The starting design was a 65-residue minibinder modelled against peptide chain release factor N(5)-glutamine methyltransferase from Burkholderiales. All structures were computed, and every statement about binding is a prediction drawn from the modelled interface rather than a measurement.

Target sequence: MTLLKDLLADPGLPRLEARMLAEHVLGRSRAWLLAHDTDPVEPAHEAAWRQLAARRLAGEPMAYLLGGREFMGHWYALTPDVLIPRPDTELLVETALHWLQGRAAPRVLDLGTGSGAIAVSVALGCPQAEVTATDLSAAALAVAEGNAQRLGARGFEPRGALTDENDGLAALARIAGGAPGRL

Starting binder sequence: MSEYEFAFDEDNATALAKKKDIYYIIKLSQIEEGGEIKDVSFLSEEELKDAIEAAKEELKKKKKK

Co-folded model of the target and the binder:
């Protein structure tokens, strides 16, 4: 019978990372984990934790294991289909927002949006902006659109791989309706 | 050509550019030479290529320093 403290003290991982994975798997805060560290871990939760730990030991970044990270004060969902936004990139967003100050309806184009971290953060910080985001990867655009919708970024418009205006809309429609075997 | 104002995140090869009322975020590492960049909403293909080329040229100047 595995106790929560046995996972948190697993010698294969730094203690911080072991805790972050346990928080993720159990859906519980750090404070909860400390208060319940002598509780048994359900076998399904232990298995999920050990799967993530093995991926970490193989070199997978924590952000992909956790499914996201914080950027510009917001949680961005991330998958391996997109790059993980770096903290130093926040300075670029701050510069962009400074440039946009006082503009009534600025137009912003994000070429290669990835997770949408930059474009969505600009749209949140400057709601009057019209932000168009493009990426060659449909999977990346789906991540970016999900982040924009969850965070409430008005004025954010994802566009598929660059084509004429009509084909771009058709590409987005395919992504939205692309469940296998469904209409 | 030098009508753009730039800021760079060089570690991620990302350029922030502005010209007049248009603002660009350009992930240079994700844009292939000769890639299919068509009109986007308020910009022609020619304007997009101009912005990308200006960003590439400015980044080269910073690297030679």

The binder's third strand ran alongside a target strand, with Tyr23 and Ile25 forming backbone hydrogen bonds to target Arg107, Leu109 and Leu111, and Lys27 adding another plus a salt bridge to target Asp110. The binder's first two strands lay against the target helix bearing Leu92 and Trp99, while its own helix met target Leu109 and Leu111. Each design was compared with the parent, the best design up to that point.

D21N+D39P was a better predicted binder. Binder Asp21 had formed a salt bridge with target Arg103; Asn21 instead hydrogen-bonded to the backbone of target Ala105 and Arg107 and rested on Pro106, probably extending the strand pairing. Pro39 made no steady contact. The pose also shifted, giving binder Asp11 a salt bridge to target Arg86, so neither replacement could be credited alone. Both were carried forward.

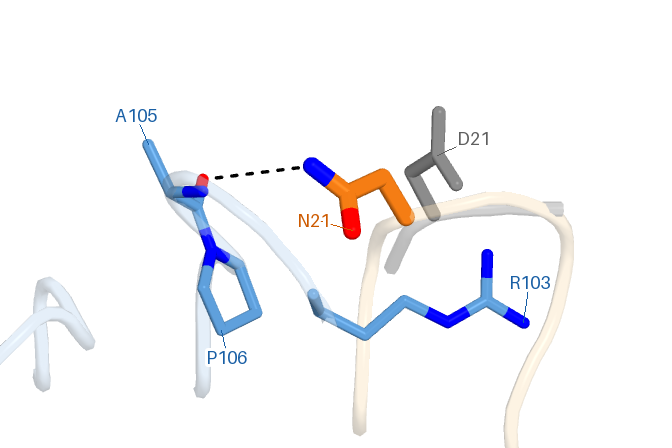
D21N near target Arg103, Ala105 and Pro106, with the old side chain gray, the new one orange and target residues blue. Each close-up shows one of several predicted models, with close polar atoms joined by dashes; some don't hold up in repeat predictions, and the text doesn't count them.

D11N+T14I was far less likely to bind, by the model, and could not be placed reliably on the target. In the parent, Asp11 had paired with target Arg86 and Thr14 had touched target Leu92. The lost charge or the bulkier isoleucine may have been responsible.

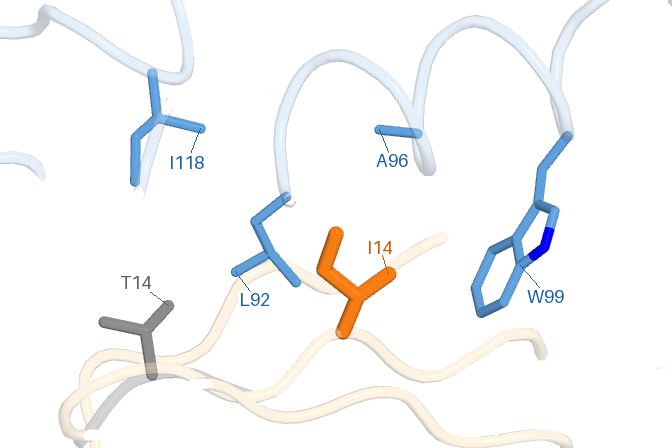
T14I laid onto the parent's pose, with target Leu92, Ala96, Trp99 and Ile118.

Predicted affinity was much lower for E10I+T14S. Ile10 removed a like-charge approach to target Asp88 but made no steady contact, and Ser14, lacking threonine's methyl group, only grazed target Leu92. The binder shifted, losing the Asp11 salt bridge and the backbone bond from Lys27 to target Leu111, which may have outweighed any relief of repulsion.

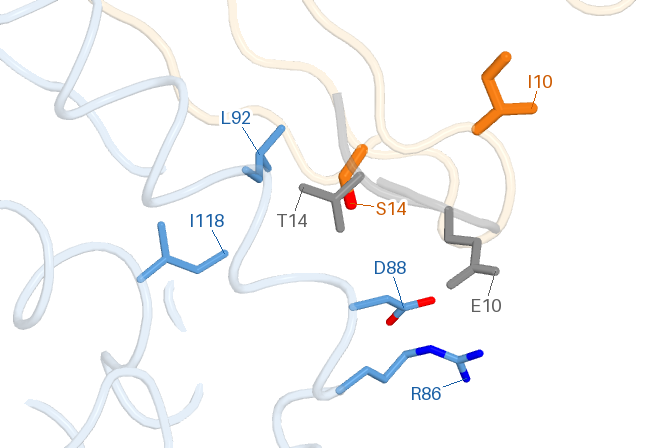
T14S and E10I with target Arg86, Asp88, Leu92 and Ile118.

Y23R+I26E was expected to be a much weaker binder, and no dependable pose emerged. Binder Tyr23 had lain against target Trp99, Leu100, Pro106 and Val108, and Ile26 had brushed target Leu111. Placing two charges on these largely nonpolar surfaces probably disrupted the strand's fit.

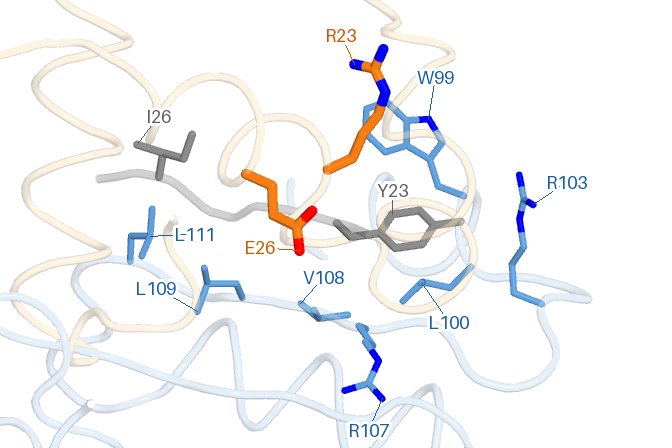
Y23R and I26E laid onto the parent's pose, with target Trp99, Leu100, Arg103 and Arg107 to Leu111.

L48I+K56R was predicted to be helpful. In the binder's helix, Leu48 had reached only target Leu109, whereas Ile48 also reached Leu111. Binder Phe42 and Leu43 joined it on target Leu109, and Val40 met target Thr132. Position 56 stayed clear of the target, so fuller hydrophobic packing was the likelier cause, although it was not isolated. This design became the parent.

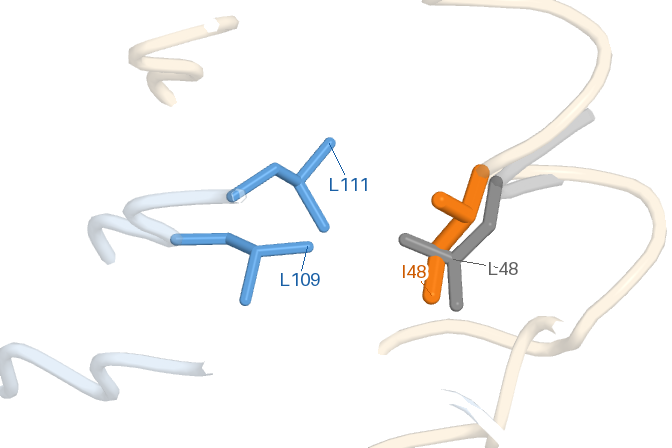
L48I with target Leu109 and Leu111.

K18H+Y23K was a far poorer predicted binder. His18 still touched target Trp99 and removed a like-charge approach to Arg103. Lys23 kept the backbone pairing but lost tyrosine's contacts with target Leu100, Pro106 and Arg103. As with arginine, a positive charge seemed ill suited to this nonpolar patch bordered by target arginines.

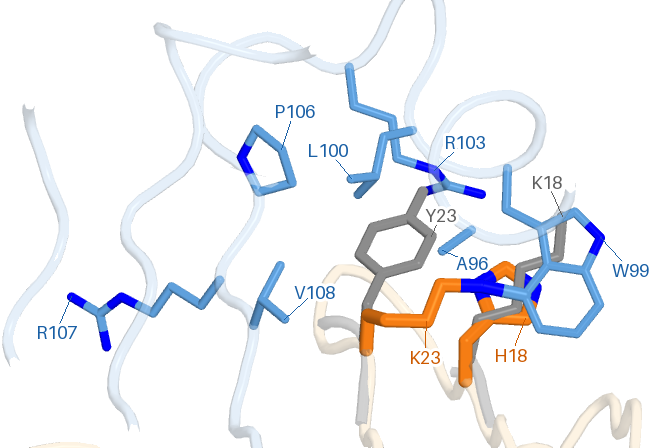
Y23K and K18H with target residues including Trp99, Leu100, Arg103 and Val108.

E36A+F42Y left predicted affinity essentially unchanged. Binder position 36 made no steady contact in either form. Phe42 had touched target Arg107, Val108, Leu109 and Thr132, while the more polar Tyr42 retained only Arg107, suggesting some tolerance at this edge. The parent was retained.

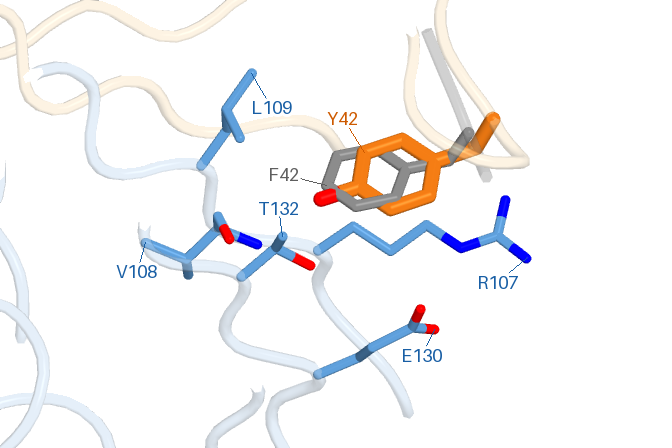
F42Y with target Arg107, Val108, Leu109, Glu130 and Thr132.

By the model, E10Y+N21Y was less likely to bind. Tyr10 removed the repulsion with target Asp88 without finding a partner. Tyr21 leaned on target Arg103 but gave up asparagine's backbone hydrogen bonds and its contact with Pro106, implying that a small polar residue fitted this loop better than a ring.

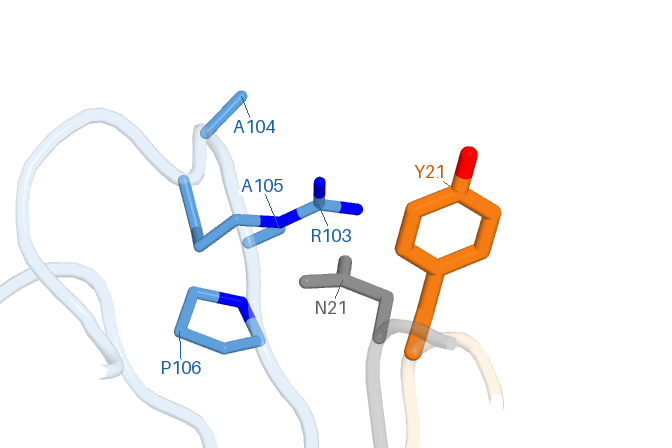
N21Y with target Arg103, Ala104, Ala105 and Pro106.

I25F+I26Y was expected to be a weaker binder. Phe25 kept isoleucine's contacts with target Val108, Asp110 and Ile118 and added Leu92, Ala96 and Val122, while Tyr26 stayed on target Leu111. However, binder Lys27 lost its backbone bond to that leucine, and Ile48 lost contact with it. The larger rings may have wedged the paired strands apart.

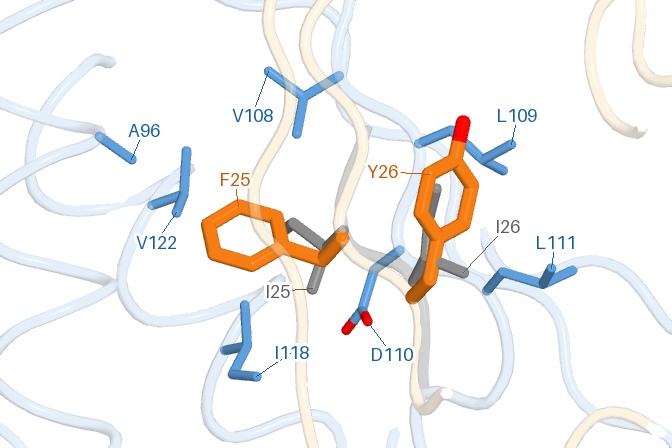
I25F and I26Y with target residues including Val108, Leu111, Ile118 and Val122.

Predicted affinity was higher for Y23V+K38I. Val23, a branched residue well suited to strands, touched less of the target than tyrosine but kept Trp99, Leu100 and the backbone pairing. Binder Lys38 had only skimmed the surface near target Arg159, whereas Ile38 settled against target Thr134 to Leu136 and Arg159 to Ala161. This new patch plausibly drove the gain, though the replacements were not separated. Both passed into the parent.

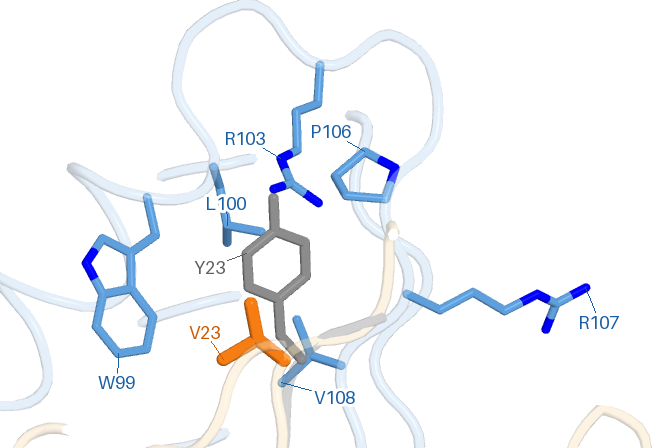
Y23V with target Trp99, Leu100, Arg103, Pro106, Arg107 and Val108.

L16Y+I25R was predicted to be very harmful. Tyr16 kept target Leu92 and Trp99 but lost leucine's contacts with Thr95 and Ala96. Arg25 left target Val108 and formed a salt bridge with Asp110, while binder Lys27 lost its own bridge to that residue. The design thus appeared to sacrifice close nonpolar packing merely to exchange one ion pair for another.

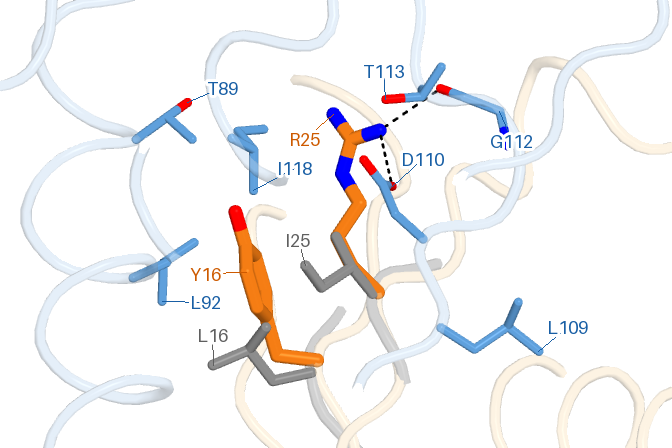
I25R and L16Y with target residues including Leu92, Asp110, Gly112 and Ile118.

I37F+I38E was a poorer predicted binder. Phe37 only grazed target Arg174, and Glu38 lost the whole patch that Ile38 had covered, forming no salt bridge with target Arg159. Together with the earlier lysine, this suggested that binder position 38 favored a nonpolar side chain over either charge.

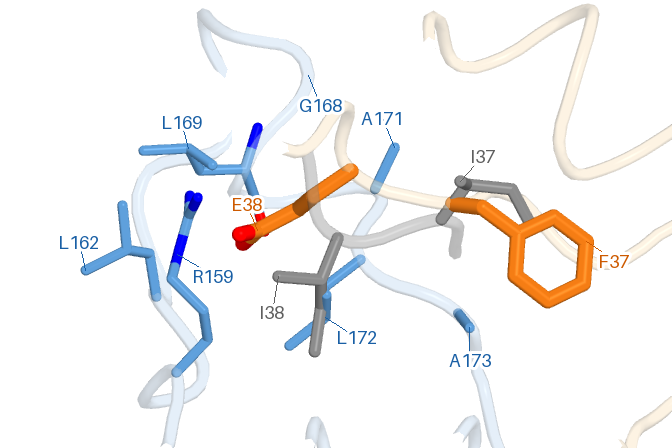
I38E and I37F, with the old binder laid onto the new pose, near target residues including Arg159, Leu162 and Leu169.

S2K+S41D was predicted to be harmless but no improvement. Neither binder serine had made steady contact; Lys2 made none either, and Asp41 only just reached target Arg159. The parent was kept.

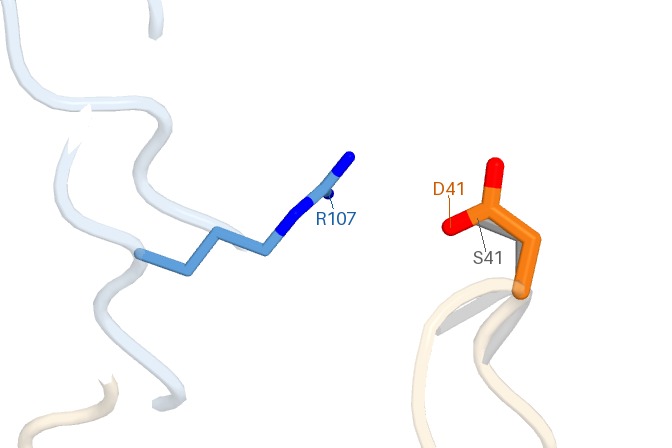
S41D with target Arg107.

S41D+E45K was about as likely to bind as the parent, by the model, and was not adopted. Here binder Asp41 formed a salt bridge with target Arg159, while position 45 remained away from the target. An ion pair at the rim may gain little because both partners are already well solvated.

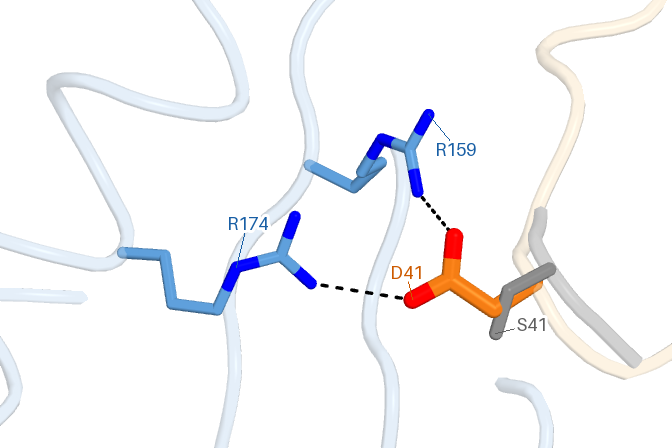
S41D with target Arg159 and Arg174.

For M1S+I37F, predicted affinity was far lower. Neither original binder residue had made steady contact, nor did Ser1, but Phe37 lay against target Leu83 in a shifted pose. Binder Glu36 left target Leu136, and Ile38 left Thr134. The ring may have pulled this loop out of place, although the contacts did not fully explain so large a decline.

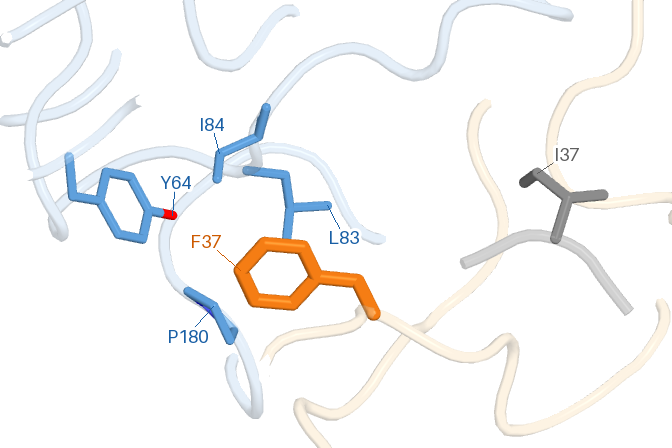
I37F, with the old binder laid onto the new pose, near target Tyr64, Leu83, Ile84 and Pro180.

A7F+P39A was expected to be a weaker binder. Ala7 had touched only target Trp99, and Phe7 added Leu91, Leu92 and Thr95. Ala39, however, lost the hydrogen bond between proline's backbone and target Arg159. Either a more flexible loop or crowding by the ring could have offset the added packing.

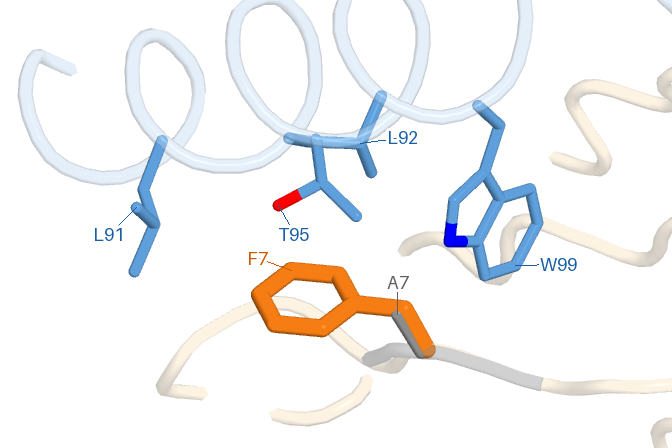
A7F with target Leu91, Leu92, Thr95 and Trp99.

T14V+F42Q was predicted to be harmful. Val14 kept target Leu92 and reached Trp99, but binder Ala7 lost its contact with that tryptophan. Gln42 exchanged phenylalanine's packing on target Arg107 and Thr132 for a backbone hydrogen bond to Arg107. Since tyrosine had been tolerated, losing the ring may have mattered, though a cost from Val14 could not be excluded.

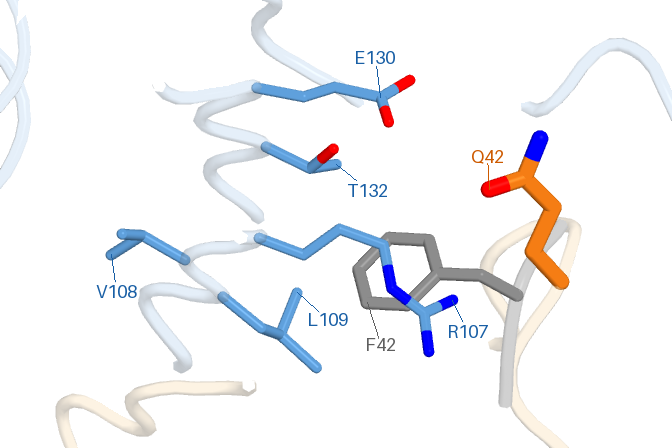
F42Q with target Arg107, Val108, Leu109, Glu130 and Thr132.

The best design overall carried D21N+Y23V+K38I+D39P+L48I+K56R. It was a far better predicted binder than the starting design, and its interface was modelled with confidence.

Final binder sequence: MSEYEFAFDEDNATALAKKKNIVYIIKLSQIEEGGEIIPVSFLSEEEIKDAIEAAREELKKKKKK

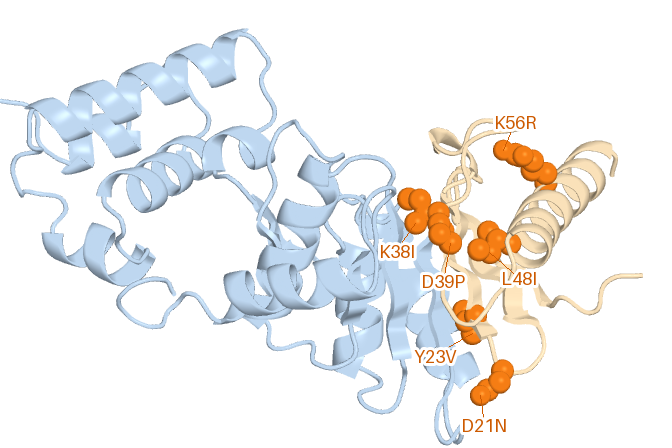
The final complex, with the target pale blue, the binder pale orange and side chains that differ from the start as orange spheres.

Taken together, the predictions favored a binder strand paired with target Arg107 to Leu111, with a small polar Asn21 leading into it, nonpolar Val23 against target Trp99 and Leu100, Ile25 against Val108 and Ile118, and Lys27 beside Asp110. Around this core they favored binder Leu16 and Thr14 on the target helix, Asp11 near target Arg86, Ile48 over target Leu109 and Leu111, an aromatic ring at 42, and Ile38 followed by Pro39 near target Leu136 and Arg159. They disfavored designs with charges at binder positions 23, 25, 26 or 38, or with new aromatic bulk at 7, 16, 21, 25 or 37, although these replacements were always tested in pairs. An extra salt bridge at the rim brought no predicted benefit.